Antibody Fv design against a bacterial ABM domain-containing protein

This site mixes greasy side chains with acids and amides along a helical surface, flanked by strands and loops. An antibody has to cover the nonpolar parts while offering hydrogen bonds to the polar groups it takes away from water. All structures and outcomes here are computational predictions, and none comes from an assay.

Target, an ABM domain-containing protein: MAILMIHDVSDGRLAEYDRVIKALEAAGQGNPPGRLSHVAARKGDGYLVVDVWESQEAFDRFGQTLVPLLEQAGGRVPTPQIHPVHNVIKGA

Starting Fv: VH: EVKLLESGGGLVQPGGSLKLSCAASGFNFRYSNMNWVRQAPGKGLEWIGEISYNGKTINYTPSLKDKFIISRDNAKNTLYLQMIKVRSEDTALYYCVRTAIWTHAIYSWGQGTLVTVSA VL: QAVVTQESALTTSPGETVTLTCRSSTGAVTDGQYANWVQEKPDHLFTGLIGGVGSRLPGVPARFSGSLIGDKAALTITGAQTEDEAIYFCALVYNGLFVFGGGTKLTVL

Structure prediction before any mutation:
């Protein structure tokens, strides 16, 4: 069962996001197994990340890589919103 | 292979104290939430509490908050439960339980350690 | 403070579909309670089946599924087997606090 993950980071900056993305790429996790989509957007002074994961287990496994990198980049580990996916419609 | 091995159970007198340990291996203990759950004889499961992966958040069942102290040593991959002023109703099997940090999934259970409170 | 309620016992037969339910005293169970299902076999052997947002955990047979039915969480066993005779607990999460139900004894005859 696919899940929707949302990080709403009102106190973060896109430069911090960019550092984490580069660190993930350097660790070979730029395209982690089971992540079906990743979108990051500016939201006010912060940013919003929305992921679709093929399963809860794939997301939980990725957390083992992501959490250390978040700690290294800024020391904070935000709690995501997590919901079961009802439907996915892809663009052309 | 994930292993959760509880120890430190045994016979204790009412009013005494006891510290249980759970040795963990086969998974990334540092980035997992850890829990204690107990089962009294002939009873169901009672969640005692959860300690976050970094130890900064500890949640307890409200009625049990003053009876137990949960701690962890991430350098030793060990979870602890300090039992305070035990009573006969604290007689139970005590289980070490691994949960996911964000999804609350209950991934792994230990075999339990028996605590018997007897005069 | 929440009370989680399960059927005390259910009986089924090999090959049949059986559904166990999990009710919250606080109202309808939603994805916000992260329903978990756990199996207890003799002697106190506990195995996670369904976790978090209703996902089947690794190594769990495909006949086990979790869902929300009406205002309850549900565990469905599609094509029950004799080895599925066990006690099944649900757990609901309220603001980081886990609350277990009383458990359902499933008999497979």
């Amino acid at each position: 069962m696919a899940i929707l993950m949302i990080h709403d980071v009102s106190d973060g900056r896109l430069a911090e996001y960019d550092r984490v993305i580069k660190a993930l790429e350097a660790a070979g996790q730029g395209n982690p197994p089971g992540r079906l989509s990743h979108v990051a957007a500016r939201k006010g002074d912060g940013y919003l990340v929305v992921d679709v994961w093929e399963s809860q287990e794939a997301f939980d496994r990725f957390g083992q890589t992501l959490v250390p990198l978040l700690e290294q980049a800024g020391g904070r580990v935000p709690t995501p919103q997590i919901h079961p996916v009802h439907n996915v419609i892809k663009g052309a | 292979e994930v292993k959760l091995l509880e120890s430190g159970g045994g016979l204790v007198q009412p009013g005494g104290s006891l510290k249980l340990s759970c040795a963990a291996s086969g998974f990334n203990f540092r980035y997992s939430n850890m829990n204690w759950v107990r089962q009294a004889p002939g009873k169901g499961l009672e969640w005692i509490g959860e300690i976050s992966y970094n130890g900064k958040t500890i949640n307890y069942t409200p009625s049990l908050k003053d009876k137990f102290i949960i701690s962890r040593d991430n350098a030793k991959n060990t979870l602890y439960l300090q039992m305070i002023k035990v009573r006969s109703e604290d007689t139970a099997l005590y289980y070490c339980v691994r949960t996911a940090i964000w999804t609350h999934a209950i991934y792994s259970w230990g075999q339990g350690t028996l605590v018997t409170v007897s005069a | 403070q929440a009370v989680v309620t399960q059927e005390s016992a259910l009986t089924t037969s090999p090959g049949e579909t059986v559904t166990l339910t999990c009710r919250s005293s606080t109202g309808a169970v939603t994805d916000g309670q992260y329903a978990n299902w756990v199996q207890e076999k003799p002697d106190h052997l506990f195995t996670g089946l369904i976790g978090g947002v209703g996902s089947r955990l690794p190594g769990v047979p495909a006949r086990f599924s979790g869902s929300l039915i009406g205002d309850k969480a549900a565990l469905t066993i599609t094509g029950a087997q004799t080895e599925d005779e066990a006690i099944y607990f649900c757990a609901l999460v309220y603001n980081g606090l886990f609350v277990f139900g009383g458990g359902t004894k499933l008999t497979v005859l």

Numbering is sequential along each chain. Antibody residues are marked heavy-chain or light-chain, and all others belong to the target. Each candidate is compared with the parent sequence, the best design up to that point.

Serine in place of heavy-chain Ala105, in CDR-H3, is predicted to have essentially no effect on binding. The alanine only grazes Gln56 and Asp60, while the serine hydrogen-bonds to Gln56. That bond may simply replace one to water. The parent sequence stands.

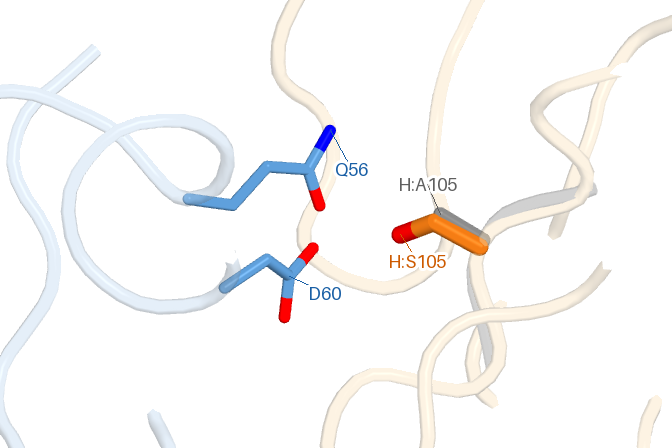
Serine in place of heavy-chain Ala105 near Gln56 and Asp60, with the old side chain gray, the new one orange and target residues blue. In every panel, a dashed line is a polar contact in that particular model; a bond that most other predictions lack is treated as absent in the text.

The next candidate has alanine in place of heavy-chain Asn28, arginine in place of light-chain Gly51 and lysine in place of light-chain Leu57. The computed result is weaker binding. The alanine forfeits a hydrogen bond to Gln64, the framework arginine only brushes Gln56, and the lysine finds no lasting partner. Heavy-chain Arg30 also loses its salt bridge to Glu71. Polar pairings are lost without replacement, and the set is dropped.

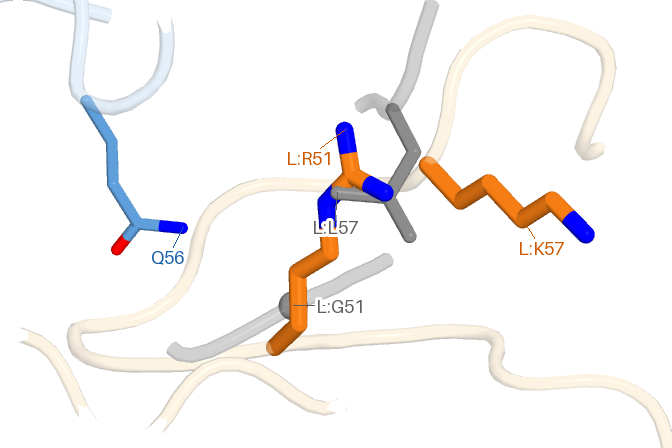
Arginine in place of light-chain Gly51 and lysine in place of light-chain Leu57, with Gln56.

With phenylalanine in place of heavy-chain Trp102 and tyrosine in place of light-chain Val53, predicted binding is better. The smaller CDR-H3 ring keeps Phe59, Val67, Val77 and Pro80, exchanging Leu66 for Pro78. The CDR-L2 tyrosine gives up a backbone hydrogen bond to Gln56 but extends the valine's packing on Ile3, Gln56 and Ile82 to Pro84. Either ring may fit its nonpolar patch better, and both enter the parent sequence.

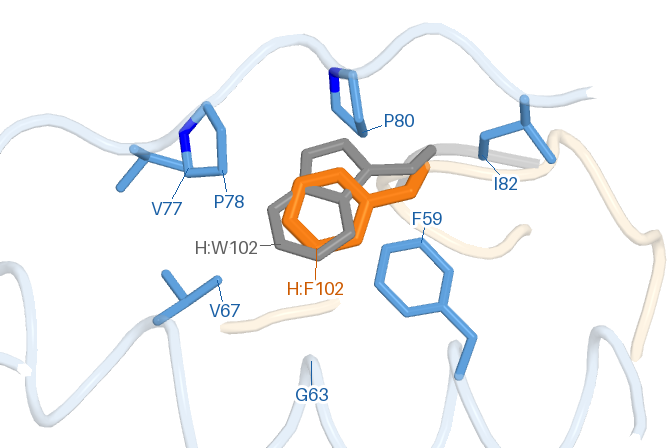
Phenylalanine in place of heavy-chain Trp102, among Phe59, Val67, Val77, Pro78 and Pro80.

Leucine in place of light-chain Arg56, in CDR-L2, likely leaves complex formation unaffected. Both side chains only skim Glu57, so removing the positive charge breaks no salt bridge. The arginine stays.

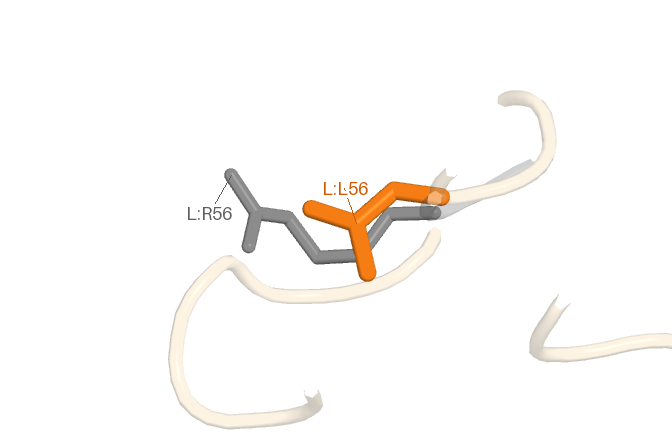
Leucine in place of light-chain Arg56, with no target residue close enough to draw.

Glycine in place of heavy-chain Ala100, serine in place of heavy-chain Ala105 and asparagine in place of light-chain Leu57 together improve predicted binding. The asparagine hydrogen-bonds to Gln56, where leucine had no stable contact. Glycine withdraws from Asp60, and the backbone of heavy-chain Ile101 now bonds to that acid, though heavy-chain Phe102 leaves Val77 and Pro80. The serine remains peripheral and was neutral alone earlier, so the gain plausibly comes from the amide pairing or a resettled CDR-H3. All three are carried forward.

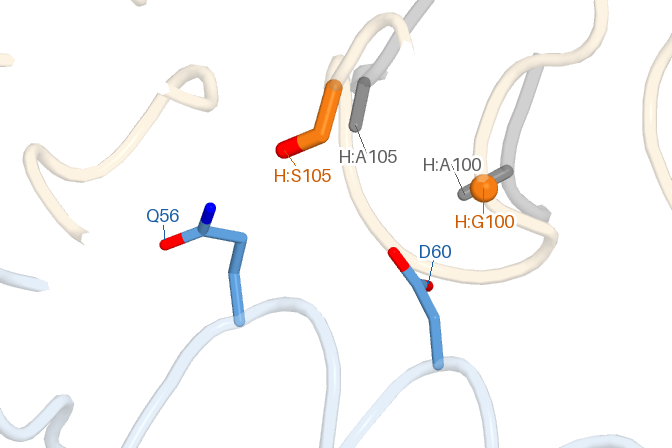
Serine in place of heavy-chain Ala105 and glycine in place of heavy-chain Ala100, beside Gln56 and Asp60.

For histidine in place of heavy-chain Tyr53, methionine in place of heavy-chain Phe102 and tyrosine in place of light-chain Ser55, computed binding is much weaker. No reliable bound structure emerges. In the parent sequence, the CDR-H2 tyrosine rests on Val67, the phenylalanine covers Phe59, Gly63, Leu66, Val67 and Pro78, and the serine hydrogen-bonds to Gln56 and the Met1 backbone. Poorer nonpolar packing or crowding at the serine's position could be responsible. None is kept.

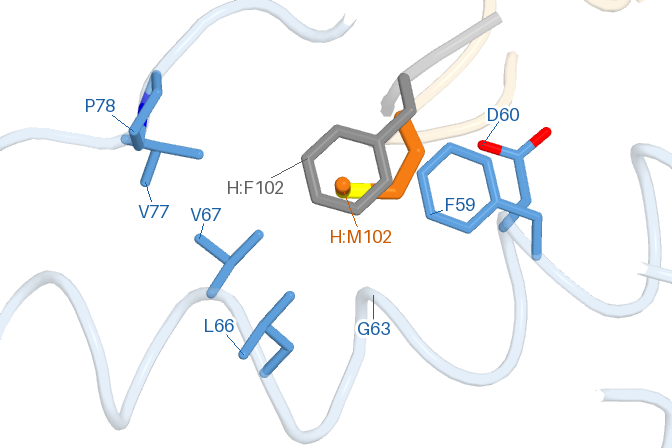
Methionine in place of heavy-chain Phe102, with Phe59, Leu66, Val67 and Pro78.

Under the substitution of asparagine in place of light-chain Tyr94, in CDR-L3, modelled binding is better. Neither residue holds a contact with the target. Elsewhere, heavy-chain Thr103 gains Ile82, while heavy-chain Ile101 loses its backbone bond to Asp60, light-chain Asp31 leaves Pro84 and light-chain Tyr53 leaves Ile3. These shifts do not explain the gain, which may be indirect. The asparagine joins the parent sequence.

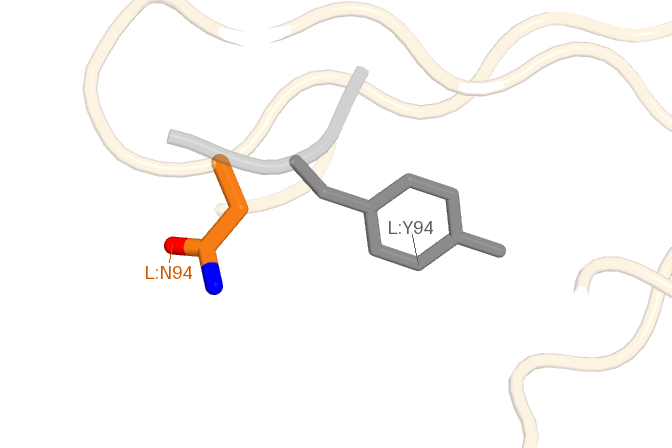
Asparagine in place of light-chain Tyr94, with no target residue near enough to draw.

Leucine in place of heavy-chain Ile101, together with valine in place of light-chain Tyr53, likely disfavors complex formation strongly. The leucine keeps Val67, reaches Gly63 and trades packing on Asp60 for a backbone bond. The valine loses Ile82 and only grazes Pro84, and nearby light-chain Ser55 loses its bond to Met1. A loosened CDR-L2 is a plausible cause, though the leucine may contribute. The pair is discarded.

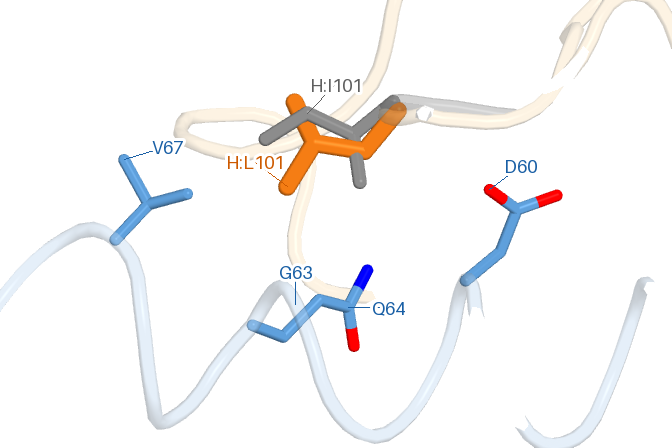
Leucine in place of heavy-chain Ile101, near Asp60, Gly63, Gln64 and Val67.

Alanine in place of heavy-chain Gly100, tryptophan in place of heavy-chain Phe102 and valine in place of light-chain Tyr53 are predicted to weaken binding greatly. All restore starting residues. The alanine again presses on Asp60, and the backbone bonds from heavy-chain positions 102 and 103 to that acid disappear. The tryptophan exchanges Gly63 and Pro78 for Pro80, and the valine makes no persistent contact. This supports the parent's residues as a group, and they remain.

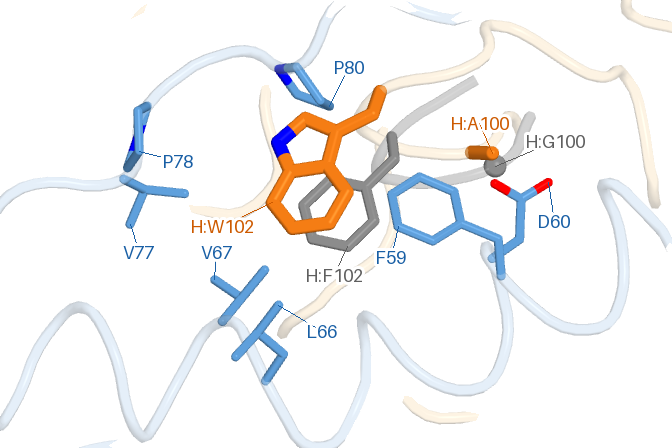
Tryptophan in place of heavy-chain Phe102 and alanine in place of heavy-chain Gly100, with Phe59, Asp60, Leu66 and Val67.

With arginine in place of heavy-chain Gly100 and glutamine in place of light-chain Ser55, the computation gives far weaker binding. No trustworthy docked arrangement is found. Arginine could in principle pair with Asp60, and glutamine can hydrogen-bond, but both may be too long for positions held by such small residues. Neither is adopted.

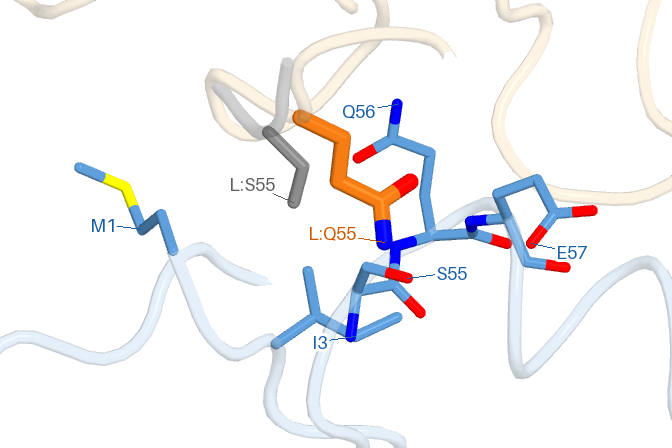
Glutamine in place of light-chain Ser55, laid onto the parent's pose beside Met1, Ser55 and Gln56.

Given glycine in place of heavy-chain Asn28, leucine in place of heavy-chain Tyr53 and valine in place of heavy-chain Phe102, expected binding is much worse. The complex cannot be modelled with confidence. The original side chains cover Gln64, Val67 and the patch around Phe59, and the smaller replacements probably cannot span that surface. The parent sequence is unchanged.

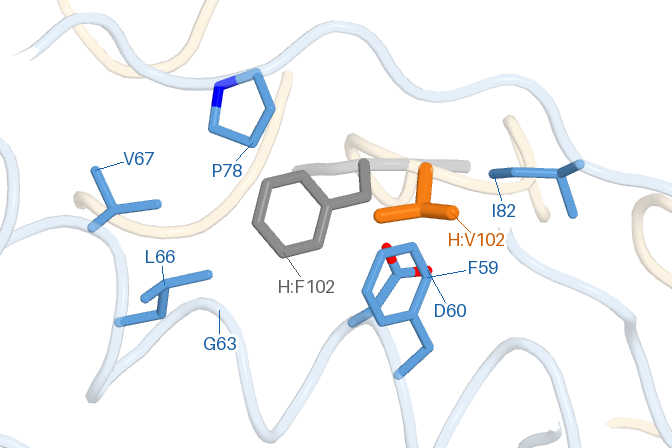
Valine in place of heavy-chain Phe102, laid onto the parent's pose with Phe59, Leu66, Val67 and Pro78.

Phenylalanine in place of heavy-chain Tyr31, phenylalanine in place of heavy-chain Thr103 and asparagine in place of light-chain Ser55 likely disfavor complex formation severely. The binding mode becomes uncertain. All three remove hydroxyls that hydrogen-bond in the parent sequence, to Glu71, Asp60 and the Met1–Gln56 region respectively. Covering an acid with a ring that cannot replace such a bond is generally costly. The set is dropped.

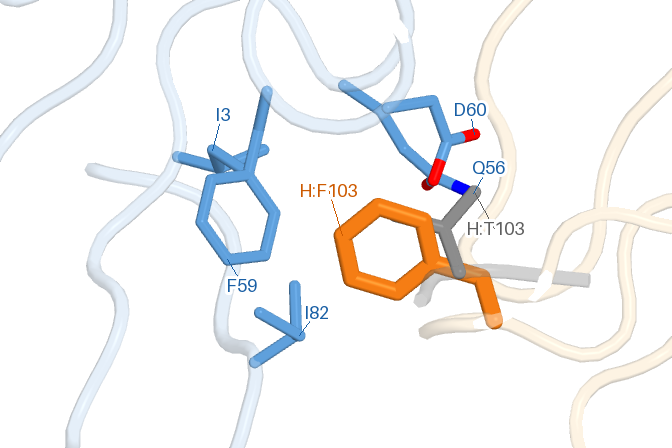
Phenylalanine in place of heavy-chain Thr103, with Gln56, Phe59, Asp60 and Ile82.

Lysine in place of heavy-chain Ser105, combined with threonine in place of heavy-chain Tyr107, sharply weakens predicted binding. No dependable complex results. The tyrosine lies against Glu57 and Asp60, bonding to the former's backbone and to the latter. Threonine keeps a hydroxyl but probably lacks the reach, while lysine may crowd Gln56. Neither is retained.

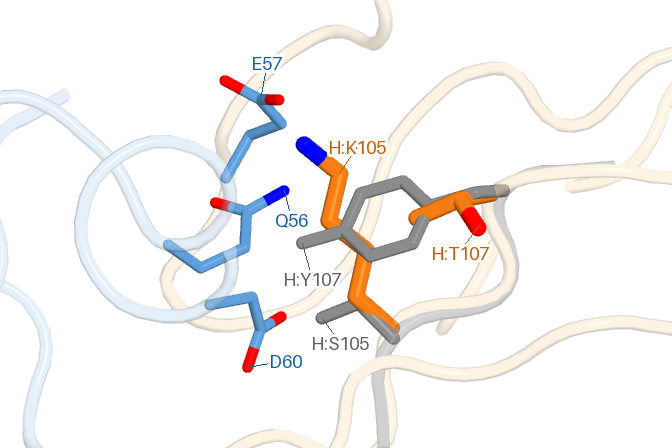
Threonine in place of heavy-chain Tyr107 and lysine in place of heavy-chain Ser105, laid onto the parent's pose near Gln56, Glu57 and Asp60.

Computed binding for phenylalanine in place of heavy-chain Ile101 and tryptophan in place of heavy-chain Phe102 is far weaker. Yet the new phenylalanine keeps Val67 and reaches Val77, and the tryptophan adds Pro80 and a hydrogen bond to the Pro78 backbone. Heavy-chain Thr103 does lose Ile82, but the contacts hardly explain so large a decline. Adjacent bulky rings may strain the loop, and the pair is set aside.

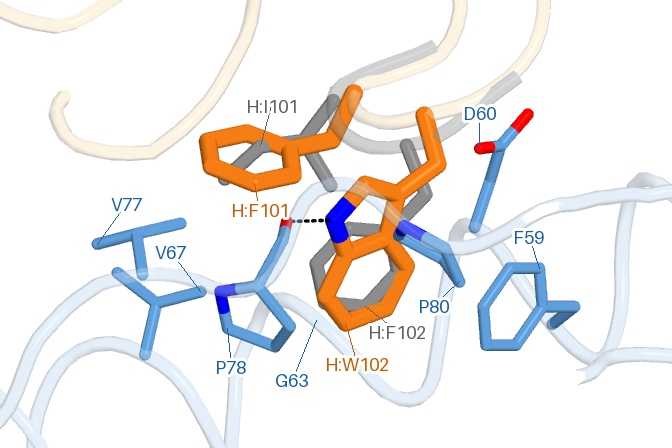
Tryptophan in place of heavy-chain Phe102 and phenylalanine in place of heavy-chain Ile101, with Phe59, Val67, Val77, Pro78 and Pro80.

With threonine in place of heavy-chain Gly100, asparagine in place of heavy-chain Phe102 and tyrosine in place of light-chain Asp31, predicted binding is far worse. The antibody has no convincing placement. Threonine adds bulk near Asp60, asparagine offers an amide to a nonpolar patch, and tyrosine removes the aspartate that bonds to His83. Any could contribute, and none is kept.

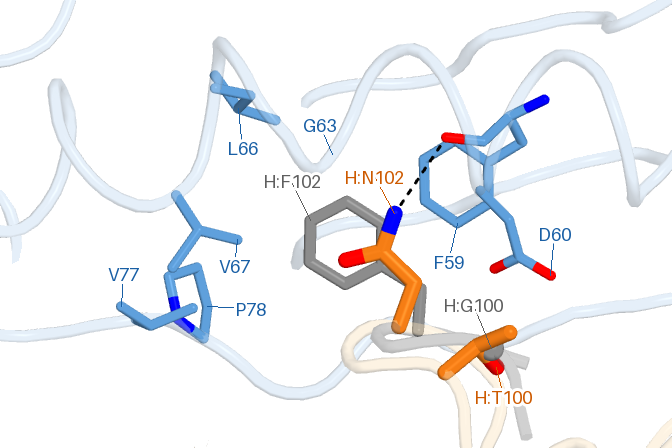
Asparagine in place of heavy-chain Phe102 and threonine in place of heavy-chain Gly100, with Phe59, Asp60, Leu66 and Val67.

The best design overall carries heavy-chain Gly100, Phe102 and Ser105 with light-chain Tyr53, Asn57 and Asn94. It is predicted to bind far better than the starting Fv, through a confidently modelled interface.

Final Fv: VH: EVKLLESGGGLVQPGGSLKLSCAASGFNFRYSNMNWVRQAPGKGLEWIGEISYNGKTINYTPSLKDKFIISRDNAKNTLYLQMIKVRSEDTALYYCVRTGIFTHSIYSWGQGTLVTVSA VL: QAVVTQESALTTSPGETVTLTCRSSTGAVTDGQYANWVQEKPDHLFTGLIGGYGSRNPGVPARFSGSLIGDKAALTITGAQTEDEAIYFCALVNNGLFVFGGGTKLTVL

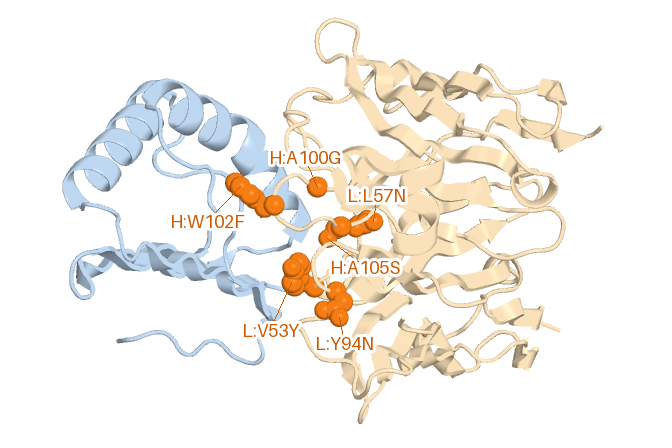
The final complex, with the target pale blue, the antibody pale orange and side chains that differ from the start as orange spheres.

The predictions favor a phenylalanine-sized ring at heavy-chain 102 against Phe59, Leu66, Val67 and Pro78, flanked by heavy-chain Ile101 and Tyr53 on Val67. Around Asp60 they favor hydroxyls from heavy-chain Thr103 and Tyr107, backbone hydrogen bonds, and glycine at heavy-chain 100. Heavy-chain Arg30 and Tyr31 pair with Glu71. Compact polar side chains at light-chain 55 and 57 suit Gln56, light-chain Tyr53 covers Ile82, and light-chain Asp31 bonds to His83. Light-chain Asn94 is favored without any direct contact.

The predictions argue against enlarging heavy-chain 100 or light-chain 55, stripping hydroxyls from around the target's acids, and replacing heavy-chain Phe102 with smaller, polar or bulkier residues. Most of these preferences rest on combined substitutions, so the share of any one position remains uncertain.